Mutating a minibinder against a Rieske domain-containing protein

The target is a Rieske domain-containing protein from Teleostei, possibly a single domain of it: MSFEEETSQTSSSSSSPPPSSSSSPPSASHFIGRKEDIVKTGRVTKLVNGCRDVLVLYHQGQLHAMDMRCYHSGGALQYGDIEEFNGRACIVCPWHKYKITLAEGEGLYQAVDDPTARPLRTHWRSKGVKQRIHKVTEVNGDVYVTLNNSSEAIESDVYQTEKYRAVLLPAEPKPKPKK

The starting binder is: QSFIERMLEIFRRRFPQYYEKYIEMEKIYREYGHLNLEHIEDLREILGDQFEDLLEESIRRLQ

Predicted starting complex, target first:
């Protein structure tokens, strides 16, 4: 009497992978692509959960996943260069050259504390975590991302809405703008 | 009013076409009390001689 328990009324279906279709809350992983394809291009962006663009990067043997829209103003990181600053690998936003660490999502910058000094002095500083980093998992050559659903707000979250996608997509020229 | 504050005021008033750059500079300054190197370079390039004049004035006030 499986149908009478209501909790099992779905069990009368023939093959029953748990039905929580991919429309469930973002607790499940999302397929991104074949690792070999990602390694060949170096990066890929996928729309996840309807409005979240996730950028997956391959760099020095490691896969990284983060929000594709830069925390500052929503610039497309998929067009950013990867460079090393202060010993840390960063993606550089093409809009304002914000430097975001691949592993942590920290915003790095060179501060000028005294603009009247001669010569001008600069120091590397971090704004802390500003770009949400997601978990990457490889299974049999397939790459998945599990969204980082921590309850703390991270600034890149602001640009992961349908409102901003509709406004920001037309402003993505492939040649990166000068500042 | 500091050198940075004066530069940002002039930049906002005289160069509204660079509003996006102004907002970024203002956010950094408000939160951290400084500007990043790229912002200093942008202000120098855009304001030209006015940047240098205000800088020299600010240096004289420090003496």

All structures and binding effects described here come from computation, and none has been measured.

Problem 1. What does Y32→M/H34→L/N36→S do to the starting binder?

Solution. It is expected to hurt, so the start remains the running best. In the binder's loop, H34 hydrogen-bonds to target Y109 and D113 and rests against Y109, A111 and R125, while binder N36 also meets target Y109. The variant cannot be placed reliably. Leucine's side chain cannot make histidine's hydrogen bonds, which may contribute.

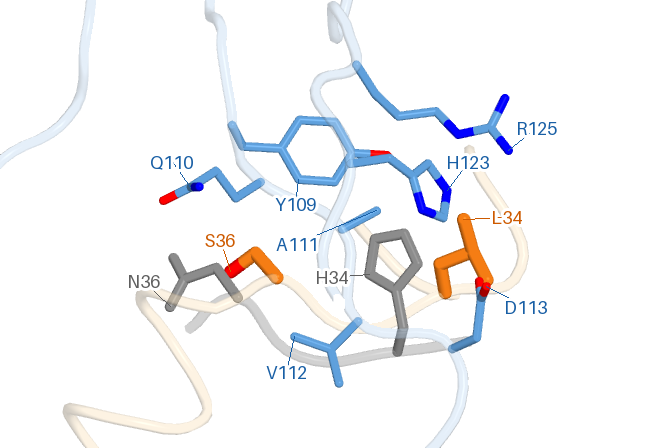
H34→L/N36→S near target Y109, D113 and R125, with old side chains gray, new ones orange and target residues blue. In every panel, a dashed line is a polar contact in that particular model; the description keeps to bonds found in a majority of the models.

Problem 2. How does D42→I/L55→I fare?

Solution. The pair is expected to hurt greatly, and no dependable binding mode emerges. In the running best, L55 in helix 4 lies against target T116, while binder D42 has no lasting partner. Either a reshaped contact or a newly exposed hydrophobic group could be responsible.

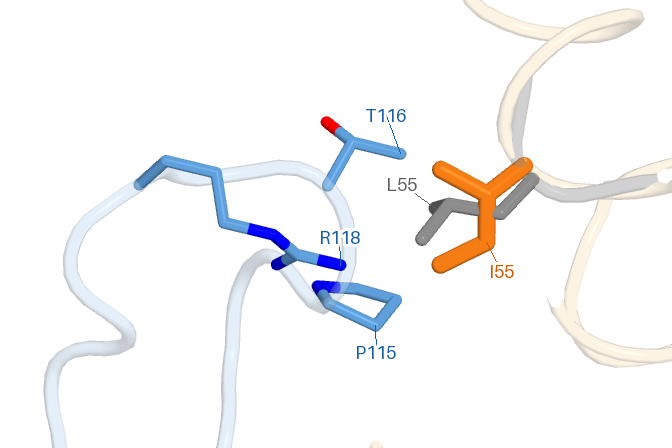
L55→I overlaid on the earlier pose, near target P115, T116 and R118.

Problem 3. What follows from H34→T/D42→K?

Solution. Little change is expected, and the start is kept. Threonine still covers target Y109 and A111 and hydrogen-bonds to D113, adding a bond to the V112 backbone. Binder K42 stays unengaged. Binder Y32 gains hydrogen bonds to target R125 and K130, and binder E52 a salt bridge to target R118, perhaps offsetting histidine's lost interactions and the departure of binder I4 from target P115.

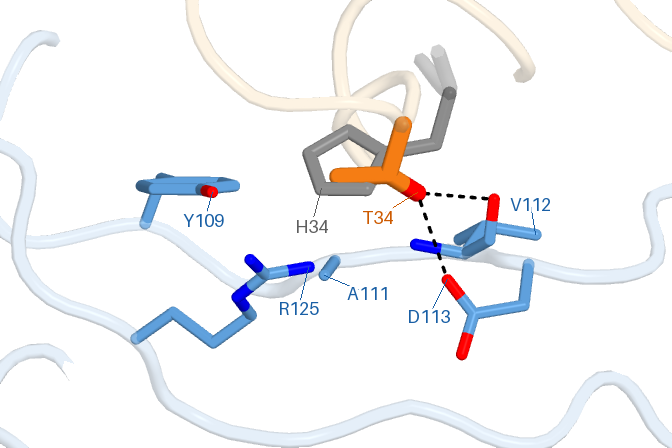
H34→T beside target Y109, A111, V112 and D113.

Problem 4. What is the effect of K21→T/N36→L/L55→W?

Solution. It is expected to hurt badly, leaving the complex uncertain. Tryptophan may be too bulky where leucine meets target T116, but the loss of a polar side chain beside target Y109 could also matter.

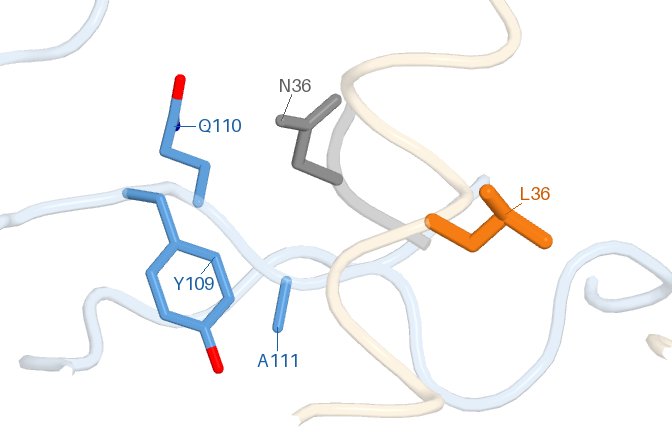
N36→L overlaid on the earlier pose, near target Y109, Q110 and A111.

Problem 5. How does H34→Y/L55→T compare with the running best?

Solution. Predicted binding suffers severely, with no reliable placement. Tyrosine is longer than histidine and may miss the hydrogen bonds to target Y109 and D113, while threonine offers target T116 less nonpolar surface than leucine.

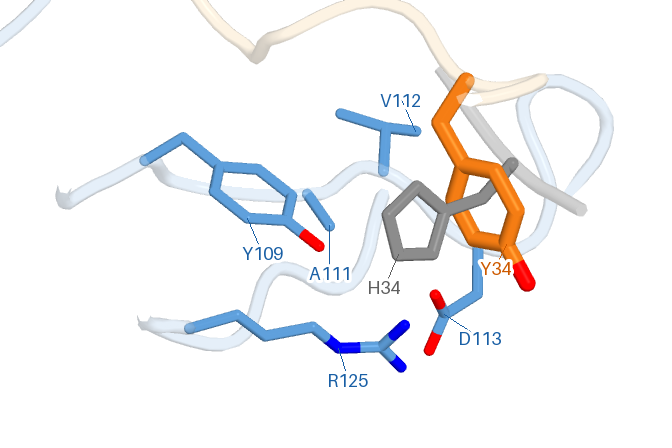
H34→Y among target Y109, D113 and R125.

Problem 6. What happens with D42→E/F51→Y?

Solution. These mutations are expected to hurt greatly, and the binder's position becomes unclear. Both are conservative, and neither original residue steadily touches the target, so the contacts do not explain the result.

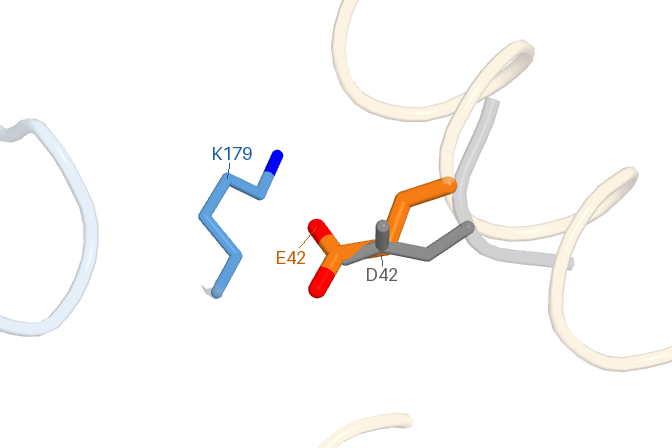
D42→E overlaid on the earlier pose, near target K179.

Problem 7. What does E31→W/L37→E/D42→W do?

Solution. It is expected to hurt heavily, yielding no trustworthy complex. Of the three original residues, only L37 in helix 3 engages the target, pairing backbones with Q110 and nestling against Q110, V112 and T122. Glutamate would probably pay to shed water in that partly nonpolar site, though the tryptophans may share the blame.

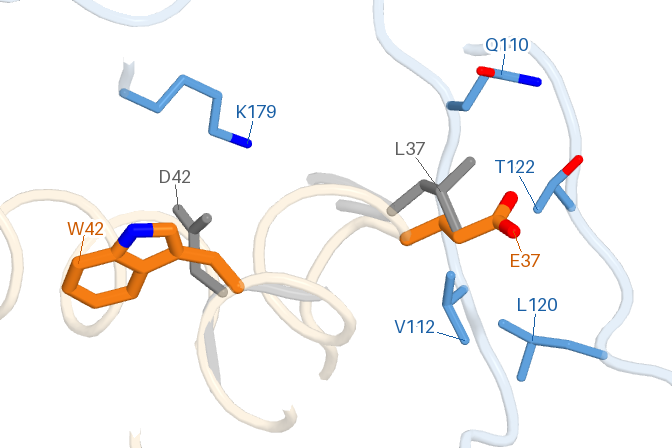
L37→E/D42→W overlaid on the earlier pose, with target Q110, V112, T122 and K179.

Problem 8. How does E20→Q/E24→I/H34→Y turn out?

Solution. A large loss is predicted, without a settled binding mode. Binder E24 in helix 2 hydrogen-bonds to target H72 and Y98, which isoleucine's side chain cannot do. Tyrosine at binder position 34 again accompanies a loss, though never tested alone.

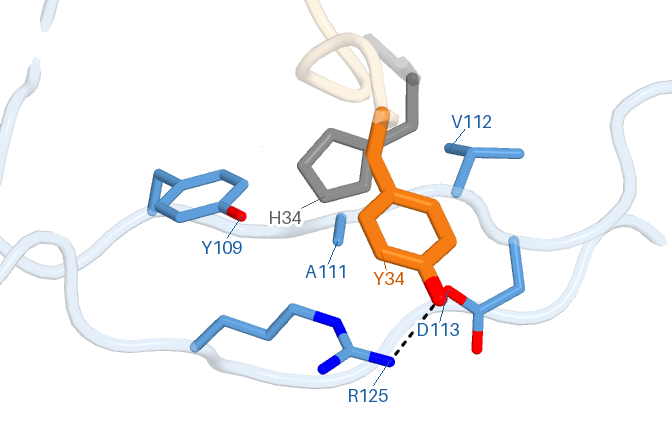
H34→Y beside target Y109, A111 and D113.

Problem 9. What is the effect of K27→N/F51→Y?

Solution. It is expected to help and becomes the running best. Binder position 27 has no lasting contact before or after. Y51 in helix 4 now grazes target P115, while binder I59 loses its packing against target T116. These shifts hardly explain the gain, and comparison with trial 6 shows that the same tyrosine can accompany opposite outcomes.

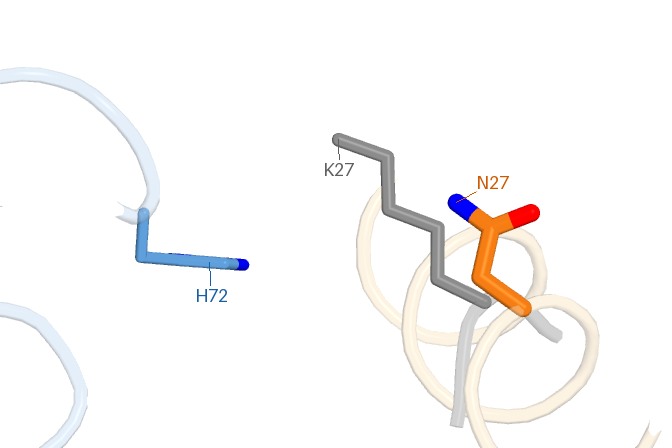
K27→N near target H72.

Problem 10. What happens with E24→S/H34→K/Y51→F?

Solution. The combination is expected to hurt greatly, and the binder cannot be reliably placed. Serine may be too short to reach target H72 and Y98. Lysine replaces a flat ring with a flexible positive chain near target R125, possibly repelling it. The recently adopted tyrosine is also removed.

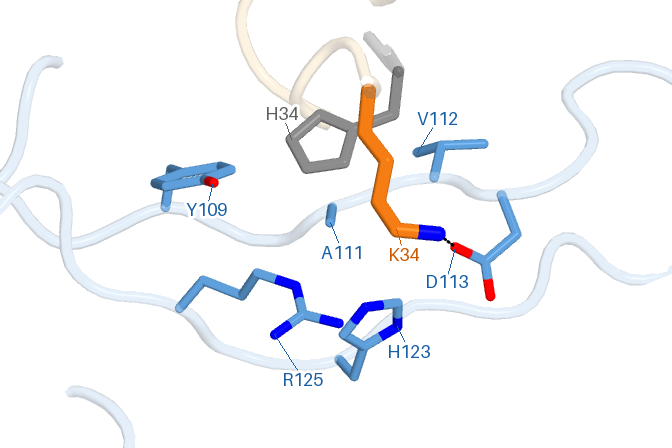
H34→K among target Y109, D113 and R125.

Problem 11. How does E24→W/I28→V/L37→K fare?

Solution. Predicted binding drops sharply, with no convincing complex. As in trial 7, a charge replaces the leucine beside target V112, suggesting that neither sign suits this site. Tryptophan could also crowd target H72 and Y98, and valine shortens a residue that only brushes target K127.

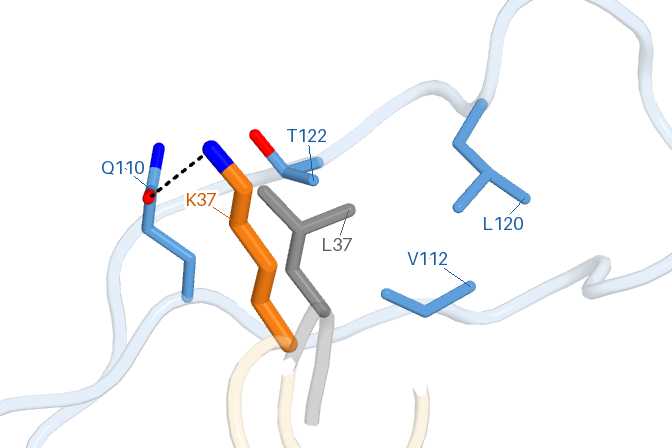
L37→K beside target Q110, V112 and T122.

Problem 12. What follows from N27→K/I28→F/N36→E?

Solution. Together they are expected to help, and all are carried forward. F28 in helix 2 lies against target Y109 and K127, where isoleucine only skimmed the lysine. An aromatic ring suits both a tyrosine and a lysine's hydrocarbon stem, making this a plausible contributor. Binder E36 retains contact with target Y109, and the restored binder K27 has no steady partner. Binder Y18 reaches target K179, while binder H34 loses its bond to target D113.

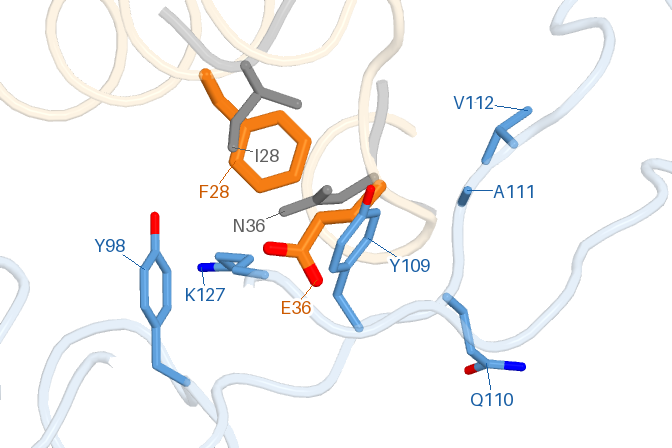
I28→F/N36→E with target Y98, Y109 and K127.

Problem 13. What does L37→F/I46→Q/E56→W do?

Solution. It is expected to hurt severely, leaving the arrangement unresolved. Phenylalanine is hydrophobic but may not fit leucine's place among target Q110, V112 and T122. Replacing binder E56 also forfeits a salt bridge with target R118, so the cause remains open.

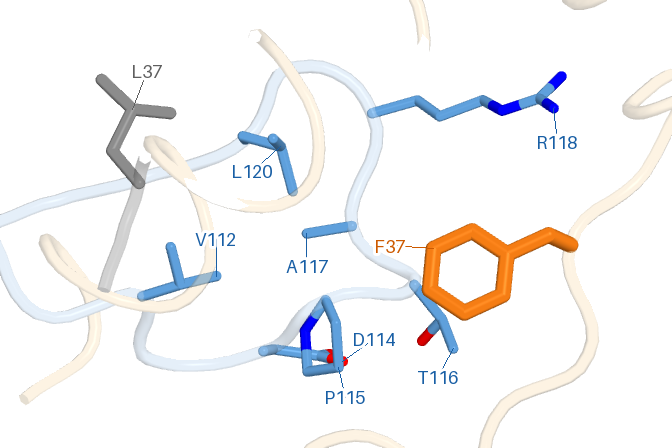
L37→F overlaid on the earlier pose, near target V112, P115 and L120.

Problem 14. How does F3→Y/E36→S/I59→K compare?

Solution. This set is expected to help and gives the new running best. Y3 in helix 1 preserves the ring contact with target P115 and T116. The small S36 lightly touches target Y109 through V112, and binder K59 has no steady partner. Binder I40 gains target P115, while binder Y18, E24 and L55 lose packing with target K179, H72 and T116, respectively. Lysine may suit an exposed position better than isoleucine, but no mutation can be credited alone.

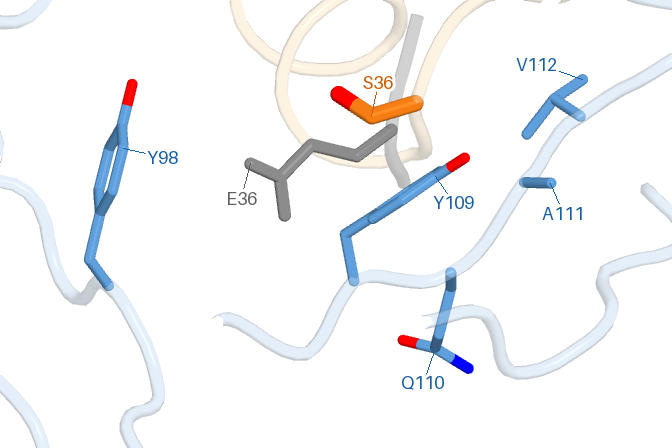
E36→S beside target Y109, Q110, A111 and V112.

Problem 15. What is the effect of Y3→S/D42→N?

Solution. It is expected to be neutral, and the running best stands. Serine trades the ring's packing for a hydrogen bond to target D114, perhaps an even exchange. Binder I4 gains target D113, binder I40 loses target P115, and binder N42 remains unengaged.

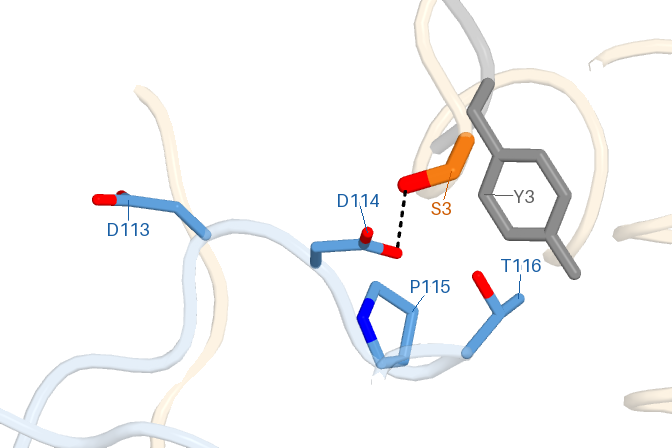
Y3→S near target D114, P115 and T116.

Problem 16. How does Y32→E/L35→Q turn out?

Solution. The pair is expected to hurt greatly. Y32 in helix 2 rests against target K127, whereas glutamate makes no lasting contact despite its complementary charge. Binder Q35 keeps the backbone bond to target V112, but binder H34 loses its bond to target Y109 and binder I4 leaves target P115. The two original side chains may help hold the loop in position.

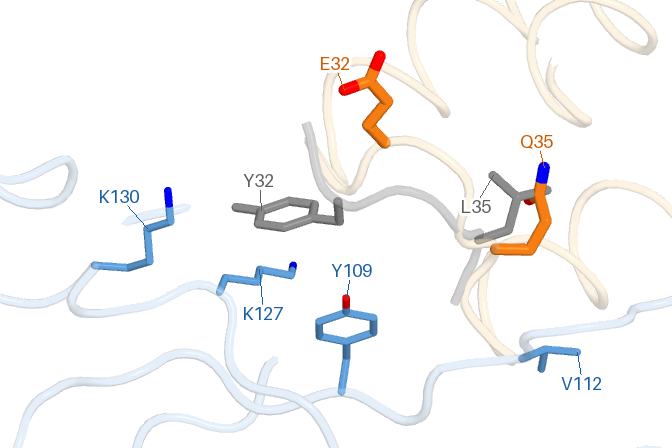
Y32→E/L35→Q with target Y109, V112 and K127.

Problem 17. What happens with E38→W/E52→R/L55→K?

Solution. These are expected to hurt and are not kept. Tryptophan adds packing against target H96, K97 and Y98 and a bond to the H96 backbone, and binder K55 meets target T116. However, reversing the charge of binder E52 removes its salt bridge with target R118, which may outweigh the added contacts.

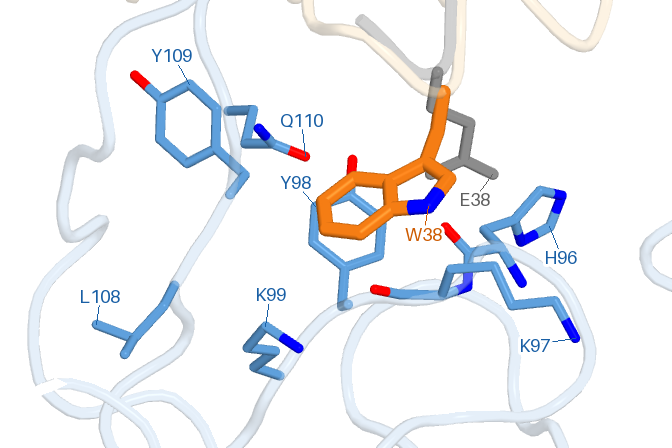
E38→W beside target H96, K97 and Y98.

Problem 18. What does L35→I/I40→M/I46→W do?

Solution. No real difference is expected, so the running best stays. Binder I35 keeps the backbone bond to target V112, methionine extends the contact with target V112 and P115 to L120, and tryptophan meets target K179 as isoleucine does. Helix 1 gains contacts with target D113 and D114, and binder E56 pairs with target R118, but binder L37 loses target V112. The changes may cancel.

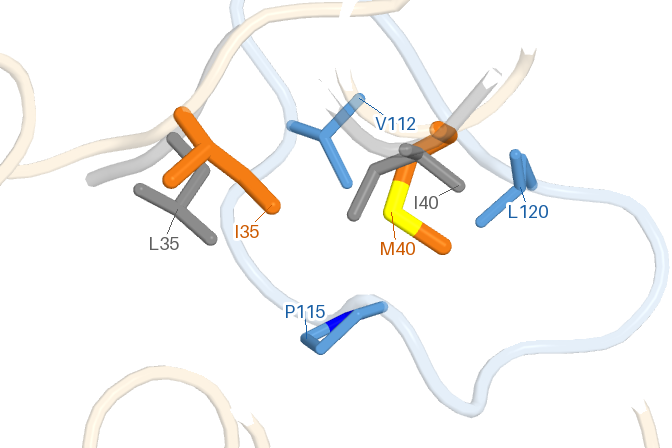
L35→I/I40→M with target V112, P115 and L120.

The overall best is the design from trial 14, predicted to bind far better than the start. It carries F3→Y/I28→F/N36→S/F51→Y/I59→K: QSYIERMLEIFRRRFPQYYEKYIEMEKFYREYGHLSLEHIEDLREILGDQYEDLLEESKRRLQ

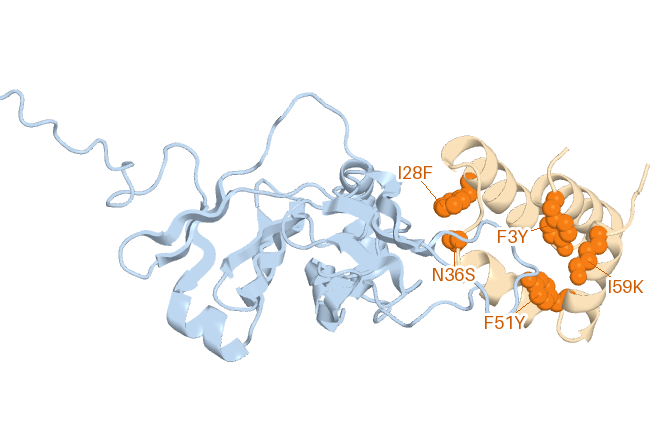
The final complex, with the target pale blue, the binder pale orange and side chains that differ from the start as orange spheres.

The predictions favor a binder whose positions 35 and 37 pair backbones with target V112 and Q110, with leucine at 37 and a hydrophobic residue at 40 covering target V112 and P115. Histidine suits binder position 34 beside target Y109, and threonine appears tolerated. Aromatic rings at binder 28 and 32 cover target K127, helix 1 residues Y3, I4 and M7 surround target P115, binder I46 meets target K179, and an acid at binder 52 complements target R118.

With the caution that every trial combines mutations, the predictions disfavor charge or a large ring at binder 37, leucine, tyrosine or lysine at 34, replacing Y32 and L35 together with polar residues, and a positive charge at 52.